A phenylalanine on one of the target's helices sits amid leucines and valines, forming a nonpolar patch with a strand along one side and charged residues around the rim. The target is an ABM domain-containing protein from Enterobacterales, and the binder is a 63-residue minibinder.

Target sequence: MSEAITIVATIIAKSGEADTVEQALRNAVRDVHGEPGCEQYTLHKDLDKPGQFVMVERWGSEAQLQQHSEAPAFLRLVEEIKDRAELQVTKLKVLAG

Starting binder: QTHEELIAENFPDPETRELGFEVLRRNPDLRDGSPAAAPLFKGIMKVFIAQLRKEKEREARNQ

Folding the sequences together gives this model.
Amino acid sequence: MSEAITIVATIIAKSGEADTVEQALRNAVRDVHGEPGCEQYTLHKDLDKPGQFVMVERWGSEAQLQQHSEAPAFLRLVEEIKDRAELQVTKLKVLAG
Amino acid sequence: QTHEELIAENFPDPETRELGFEVLRRNPDLRDGSPAAAPLFKGIMKVFIAQLRKEKEREARNQ
């Protein structure tokens, strides 16, 4: 029985903000990687939608995901992008693979 | 569970809870994600609530 949680976060930068949003996301990748339970935190660019990014994440448990949501790196990321991008977050459990 | 229910659950202080509802009203795009992502939603809401509180304090001083 797996406790691991997958997060797919879609980040849609507003017009003219894509470079700033990408840099904030890259900083988050650097800073989040060492957090307890972080098994994956990989930044992607949508190949068909300019200014749209996807963070694919895996956390070892719900508790570790909760710690991340309150950690400085995530809160800083939100502060940096909240007026420059829309965020869509989906929380997933692995069923197969 | 709705975004409003998550706000009430995660921010039980009445003043903070009402700021959270106002944040949702001002930022309808925050509803585009799944409520099941509650831990991340809580962190996002903390940032928006803190900013809204600062804005209201500044507005009150300018009254």
């Amino acid at each position: 029985m797996s406790e691991a949680i997958t997060i797919v976060a879609t980040i849609i930068a507003k017009s003219g903000e894509a470079d700033t949003v990408e840099q904030a996301l890259r900083n988050a990748v650097r800073d989040v990687h060492g957090e307890p339970g972080c098994e994956q935190y990989t930044l992607h660019k949508d190949l068909d939608k300019p200014g749209q990014f996807v963070m694919v994440e895996r956390w070892g448990s719900e508790a570790q995901l909760q710690q991340h949501s309150e950690a400085p790196a995530f809160l800083r990321l939100v502060e940096e992008i909240k007026d420059r991008a829309e965020l869509q977050v989906t929380k997933l459990k692995v069923l197969a693979g | 569970q709705t975004h409003e229910e998550l706000i009430a659950e995660n921010f039980p202080d009445p003043e903070t809870r009402e700021l959270g509802f106002e944040v949702l009203r001002r930022n309808p795009d925050l509803r585009d994600g799944s409520p099941a992502a509650a831990p991340l939603f809580k962190g996002i809401m903390k940032v928006f609530i803190a900013q809204l509180r600062k804005e209201k304090e500044r507005e009150a001083r300018n009254q």

All structures and outcomes here come from computation, and none has been measured in the laboratory. Each trial edits the baseline, meaning the best binder so far.

## Trial 1: Val47

Val47→Leu lowers predicted affinity. In the binder's fourth helix, valine nestles against target Leu75, Val78, Glu79 and Lys82. The variant cannot be placed reliably, but leucine may reach too far for a spot that suits a compact side chain.

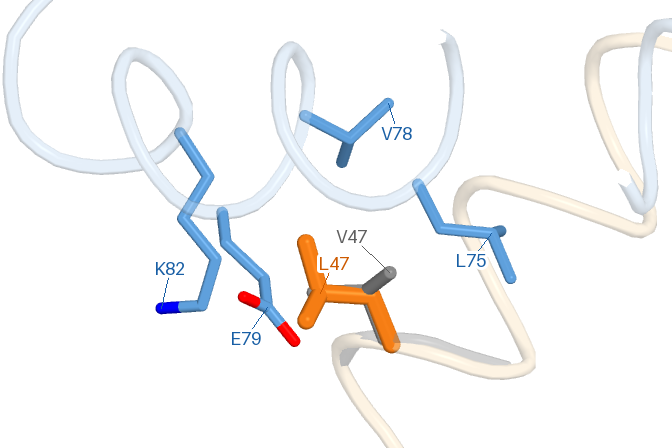
Val47→Leu overlaid on the baseline pose, with the old side chain gray, the new one orange, and target Leu75, Val78, Glu79 and Lys82 blue. The close-ups each come from a single predicted structure, whose polar contacts are dashed; the description keeps to bonds found in a majority of the models.

## Trial 2: Lys42 and Gly43

Lys42→Ala with Gly43→Ile brings a large predicted loss. Alanine gives up a salt bridge to target Glu70, while isoleucine adds bulk where glycine grazes target Ser69, Phe74 and Leu75. Either could be responsible, and the resulting pose is uncertain.

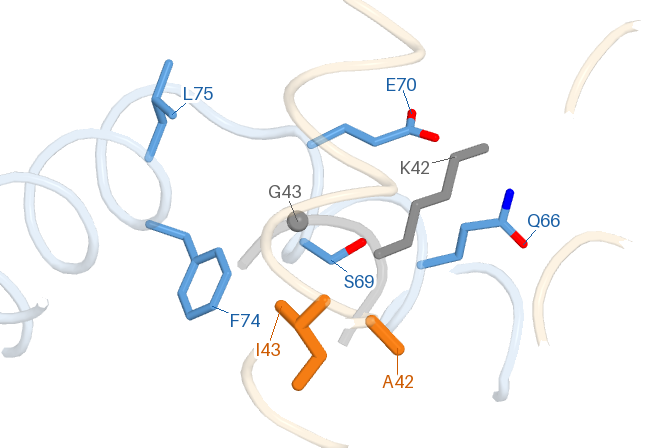
Gly43→Ile and Lys42→Ala beside target Ser69, Glu70, Phe74 and Leu75.

## Trial 3: Ala36 and Val47

Ala36→Met with Val47→Asp scores far below the baseline. Loop residue Ala36 hydrogen-bonds to target Lys91 through its backbone, which methionine could also do. Putting a carboxylate near target Leu75, Val78 and Glu79 looks more costly, though no dependable pose confirms this.

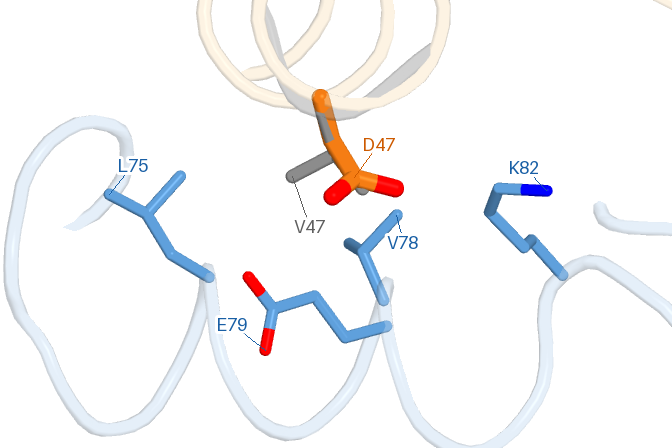
Val47→Asp overlaid on the baseline pose near target Leu75, Val78, Glu79 and Lys82.

## Trial 4: Ala36 and Lys46

Ala36→Gln with Lys46→Tyr is predicted to impair binding. Tyrosine cannot replace the lysine's salt bridge to target Glu70, and glutamine might disturb the loop near target Lys91. With the placement unresolved, both remain conjectures.

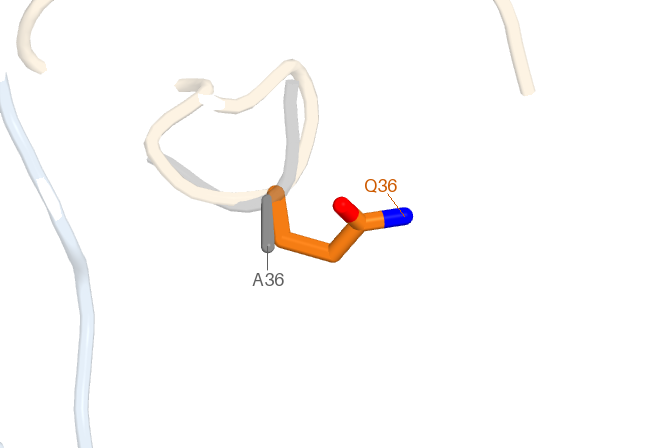
Ala36→Gln overlaid on the baseline pose, with no target residue close enough to draw.

## Trial 5: Pro39

Pro39→Asn makes the design less likely to bind, by the model. This fourth-helix proline rests on target Leu65 and Gln66, and its backbone bonds to Ser69. No convincing pose emerges; asparagine perhaps lacks the ring's useful rigidity and nonpolar surface.

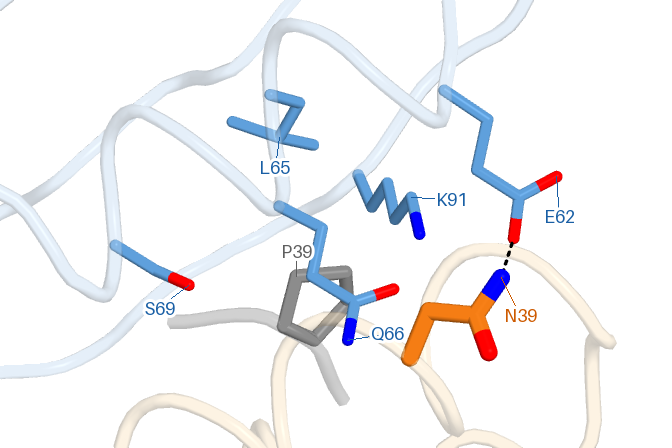
Pro39→Asn near target Leu65, Gln66 and Ser69.

## Trial 6: Leu40 and Lys46

With Leu40→Thr and Lys46→Arg, predicted affinity is lower. Leucine reaches among target Ile7, Leu65, Ser69, Phe74 and Val89. Threonine probably underfills that pocket, whereas arginine keeps the charge facing target Glu70, but the modelled complex is too uncertain to separate their effects.

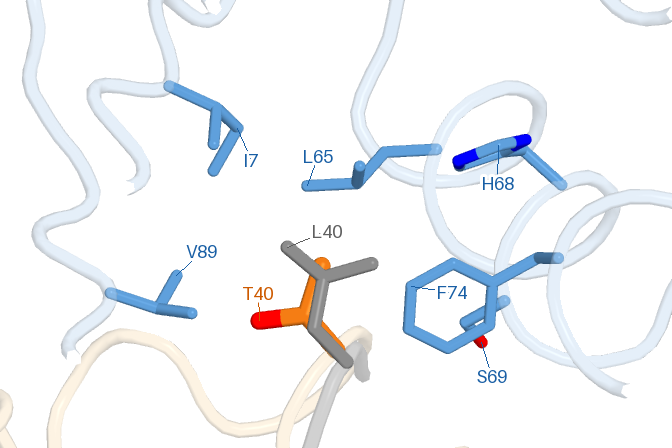
Leu40→Thr among target Ile7, Leu65, Phe74 and Val89.

## Trial 7: Ala37 and Gly43

Ala37→Glu with Gly43→His is predicted to impair binding severely. Glutamate brings charge where alanine touches target Val89, and histidine may crowd the target helix around Phe74. The variant has no trustworthy pose to check either idea against.

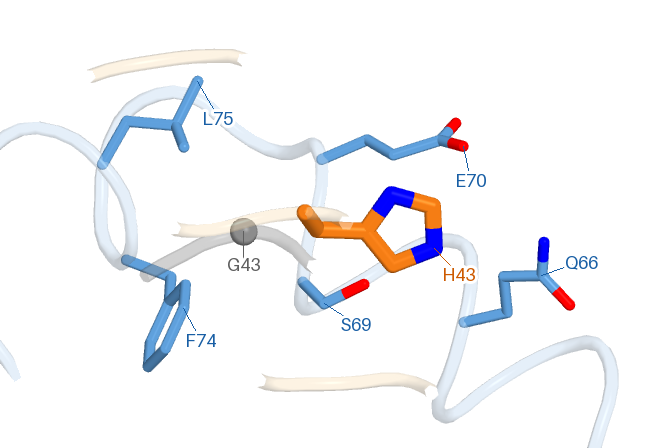
Gly43→His beside target Ser69, Phe74 and Leu75.

## Trial 8: Asp29 and Phe48

Asp29→Met with Phe48→Leu scores below the baseline. Removing the third helix's aspartate should ease repulsion from target Glu86, while leucine offers target Lys82 less surface than phenylalanine does. Lost packing may outweigh the relief, although the variant's placement is unclear.

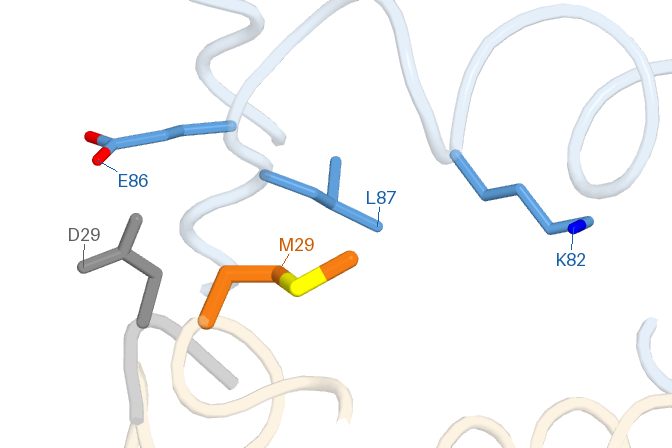
Asp29→Met near target Lys82, Glu86 and Leu87.

## Trial 9: Gln51

Gln51→Ser gives a large predicted gain and becomes the baseline. Serine, like glutamine, touches and hydrogen-bonds to target Lys82, so the local contacts do not explain the result. The shorter side chain may let the binder settle differently: its Asp29 now bonds to the backbone of target Leu87, and its Phe48 reaches target Val78. Binder Asp32 also escapes the like charge of target Glu86, while Ala37 leaves target Val89.

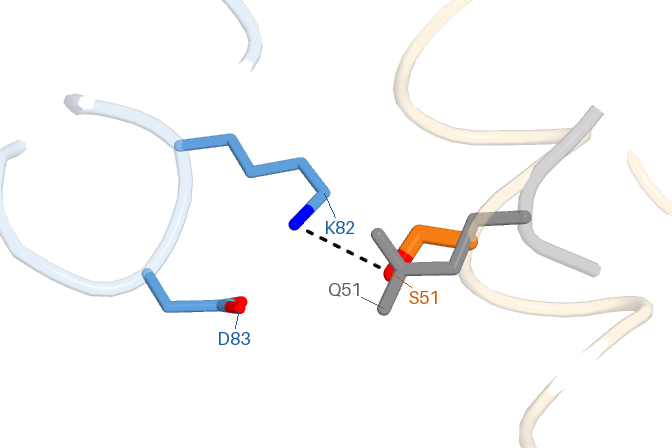
Gln51→Ser beside target Lys82 and Asp83.

## Trial 10: Asp29 and Gly33

After Asp29→Leu and Gly33→Met, predicted affinity is much lower. Leucine still touches target Glu86, without the repulsion, but cannot bond to the Leu87 backbone. Methionine, in the loop, leans on target Val89, which glycine only brushed. This mixed exchange does not readily explain so large a drop.

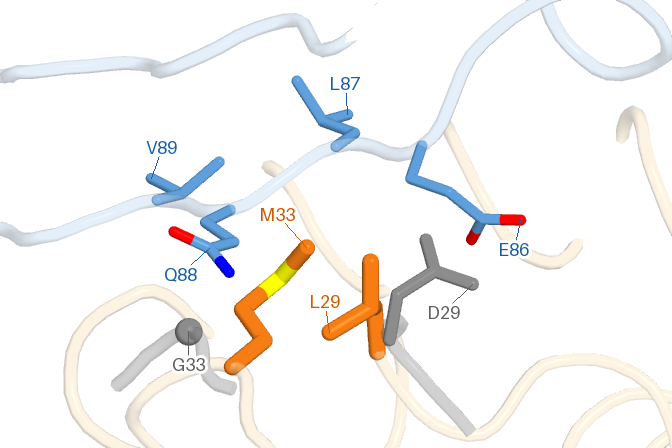
Asp29→Leu and Gly33→Met along target Glu86, Leu87, Gln88 and Val89.

## Trial 11: Asp29 and Ile44

Asp29→Met with Ile44→Tyr produces a large predicted loss. Methionine finds no lasting partner, while tyrosine keeps isoleucine's neighbours, target Phe74, Val78 and Leu87. Binder Lys42 gains a salt bridge to target Glu70, but Ser34 loses its backbone bond to target Val89, and packing on target Gln88 and Lys82 diminishes. The bigger ring may be levering the binder off the strand.

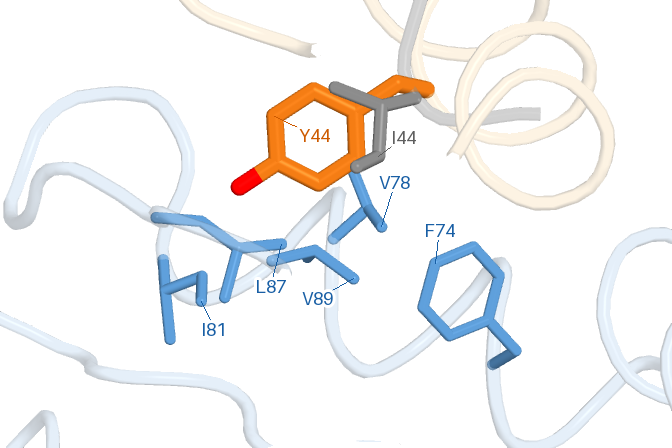
Ile44→Tyr among target Phe74, Val78 and Leu87.

## Trial 12: Asp32 and Phe48

Asp32→Asn with Phe48→Tyr scores about level with the baseline, and neither edit is kept. Asparagine stays against target Gln88 without the earlier backbone hydrogen bond. Tyrosine covers target Val78 and Lys82 as phenylalanine did, with no evident partner for its hydroxyl, and binder Val47 slips off Lys82.

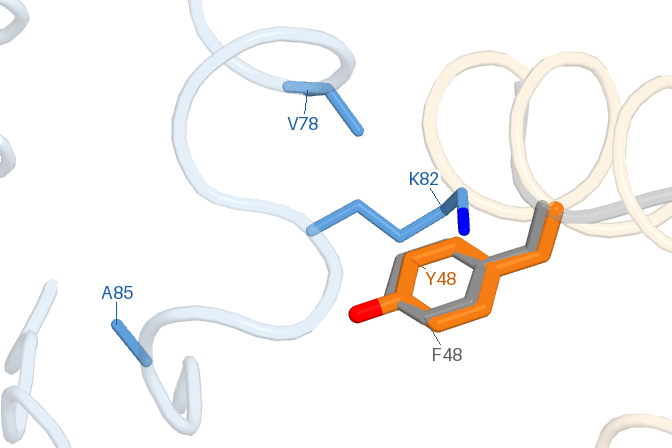
Phe48→Tyr beside target Val78, Lys82 and Ala85.

## Trial 13: Pro39 and Ser51

Pro39→Ser with Ser51→Asp leaves the design far less likely to bind, by the model. Ser39 retains proline's contacts. Asp51 forms a salt bridge with target Lys82 but also sits near the like charge of Glu79. Hydrogen bonds to target Leu87, Val89 and Lys91 disappear, suggesting that added flexibility or charge loosens the hold on the strand.

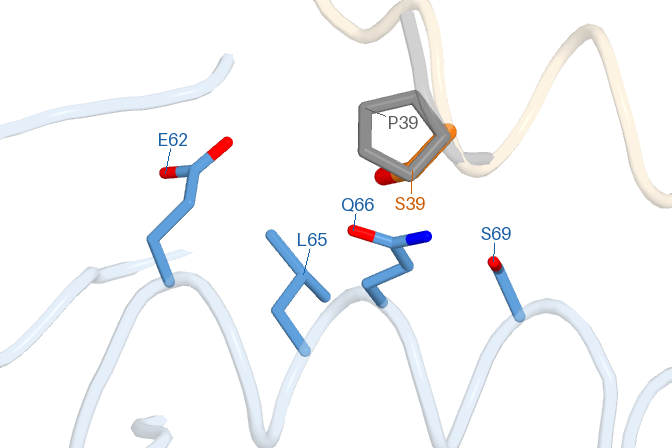
Pro39→Ser near target Leu65, Gln66 and Ser69.

## Trial 14: Asp32 and Gly43

With Asp32→Asn and Gly43→Thr, predicted affinity is much higher, and both edits enter the baseline. Threonine hydrogen-bonds to the backbone of target Ser69 and lies against Phe74 and Leu75, all of which glycine scarcely reached. Asn32 remains on target Gln88. Binder Ser34 gains contact with target Lys91, while Leu40 and Val47 lose target Val89 and Leu75, respectively.

Asn32 also appeared in the neutral pair of trial 12, which points toward threonine without isolating it. A small side chain bearing a hydroxyl may suit this spot in a way that isoleucine and histidine cannot.

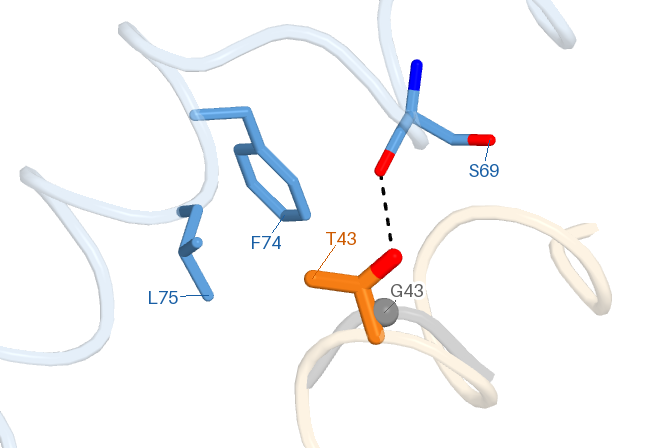
Gly43→Thr beside target Ser69, Phe74 and Leu75.

## Trial 15: Ile44

Ile44→Arg scores far below the baseline. Arginine keeps target Val78 and Leu87, even bonding to the latter's backbone, but abandons Phe74. Binder Asp29 and Ser34 lose their bonds to target Leu87 and Lys91. The new bond probably cannot repay these losses and the cost of a charge on nonpolar ground.

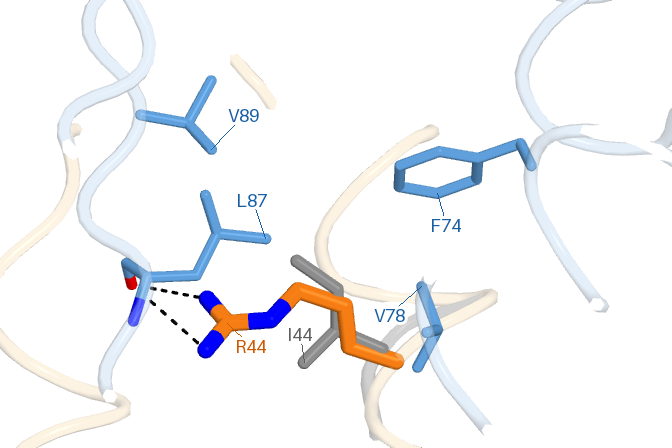
Ile44→Arg among target Phe74, Val78, Leu87 and Val89.

## Trial 16: Leu30 and Thr43

Leu30→Tyr with Thr43→Tyr is predicted to impair binding greatly. Leu30 only skims target Leu87, whereas Thr43 fits against target Ser69, Phe74 and Leu75. No reliable pose results, but crowding at position 43 would agree with the earlier bulky replacements there.

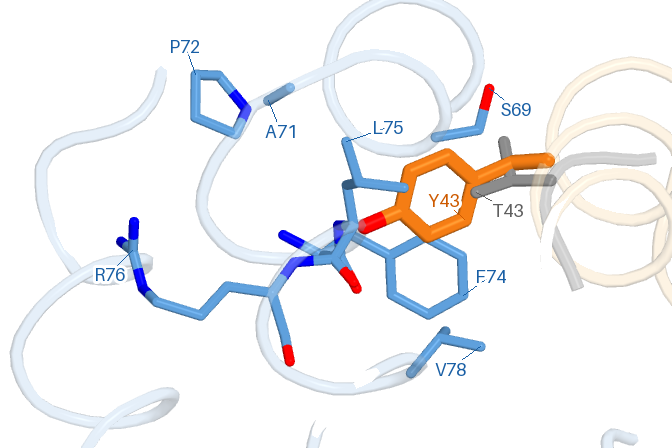
Thr43→Tyr overlaid on the baseline pose near target Ser69, Phe74 and Leu75.

## Trial 17: Ala36 and Leu40

Ala36→Gly with Leu40→His sharply lowers predicted affinity. Glycine keeps the backbone bond to target Lys91 but loses the packing. Histidine touches all of leucine's neighbours plus target Val89, yet its polar ring may suit this greasy pocket poorly. Farther off, binder Asp29 loses its bond to target Leu87, and Phe48 leaves target Val78.

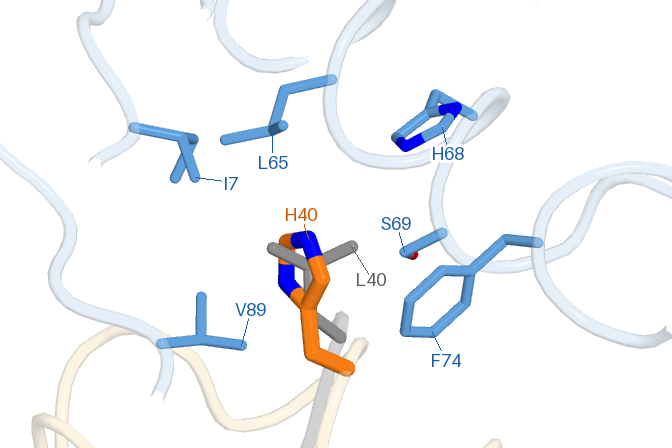
Leu40→His among target Ile7, Leu65, Phe74 and Val89.

## Trial 18: Asp29 and Gly33

Asp29→Ser with Gly33→Ile is predicted to improve binding, and both edits are kept. Serine touches target Glu86 without repulsion, though the bond to Leu87 goes. Isoleucine rests on target Val89, and binder Asn32 gains a backbone-to-backbone bond with that valine, while Ser34 lets go of target Thr90 and Lys91. Leucine and methionine made similar side-chain contacts in trial 10, so the difference may lie in shape and the added backbone pairing.

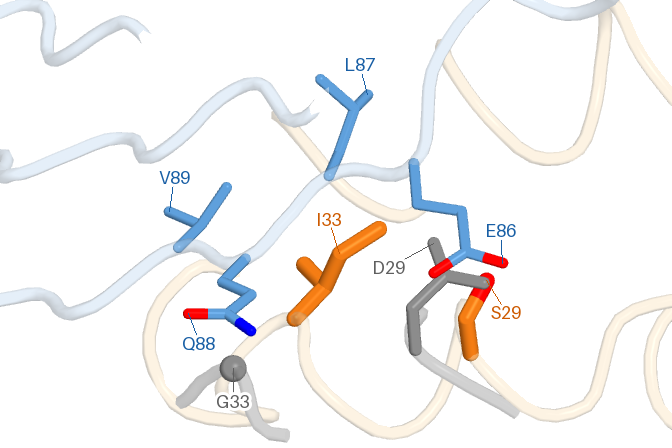
Asp29→Ser and Gly33→Ile along target Glu86, Leu87, Gln88 and Val89.

## What the target wants

The best design of the series carries Asp29→Ser, Asp32→Asn, Gly33→Ile, Gly43→Thr and Gln51→Ser. Its predicted affinity is far higher than that of the start, and its interface is modelled with confidence.

Final binder: QTHEELIAENFPDPETRELGFEVLRRNPSLRNISPAAAPLFKTIMKVFIASLRKEKEREARNQ

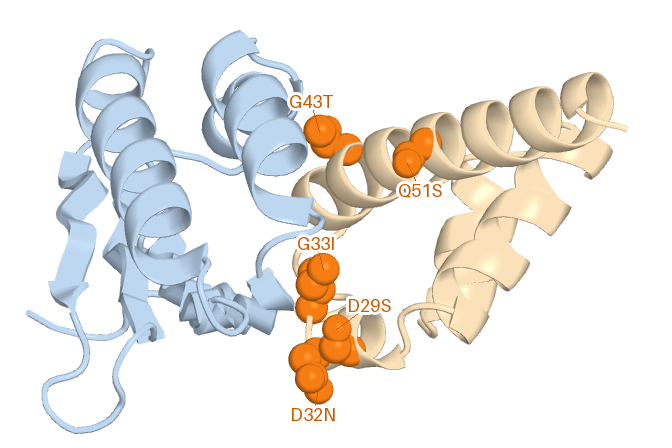
The final complex, with the target pale blue, the binder pale orange and side chains that differ from the start as orange spheres.

The predictions favor a binder helix that lays aliphatic Leu40, Ile44 and Val47 across the patch around target Phe74 and Val78. They prefer proline at 39 and appear to accept either phenylalanine or tyrosine at 48. Small hydroxyl side chains complete this face, with Thr43 bonding to the backbone of target Ser69 and Ser51 to target Lys82.

Along the target strand, they favor backbone hydrogen bonds from binder positions 32 and 34 to Val89, and from 36 to Lys91, together with the pairing of a small neutral residue at 29 and isoleucine at 33. They disfavor polar or charged replacements at 40, 44 and 47, and extra bulk at 43, 44 and 47, although much of that evidence comes from paired edits. A new salt bridge or hydrogen bond appears to be a poor bargain when several contacts with the strand are lost and no backbone pairing replaces them.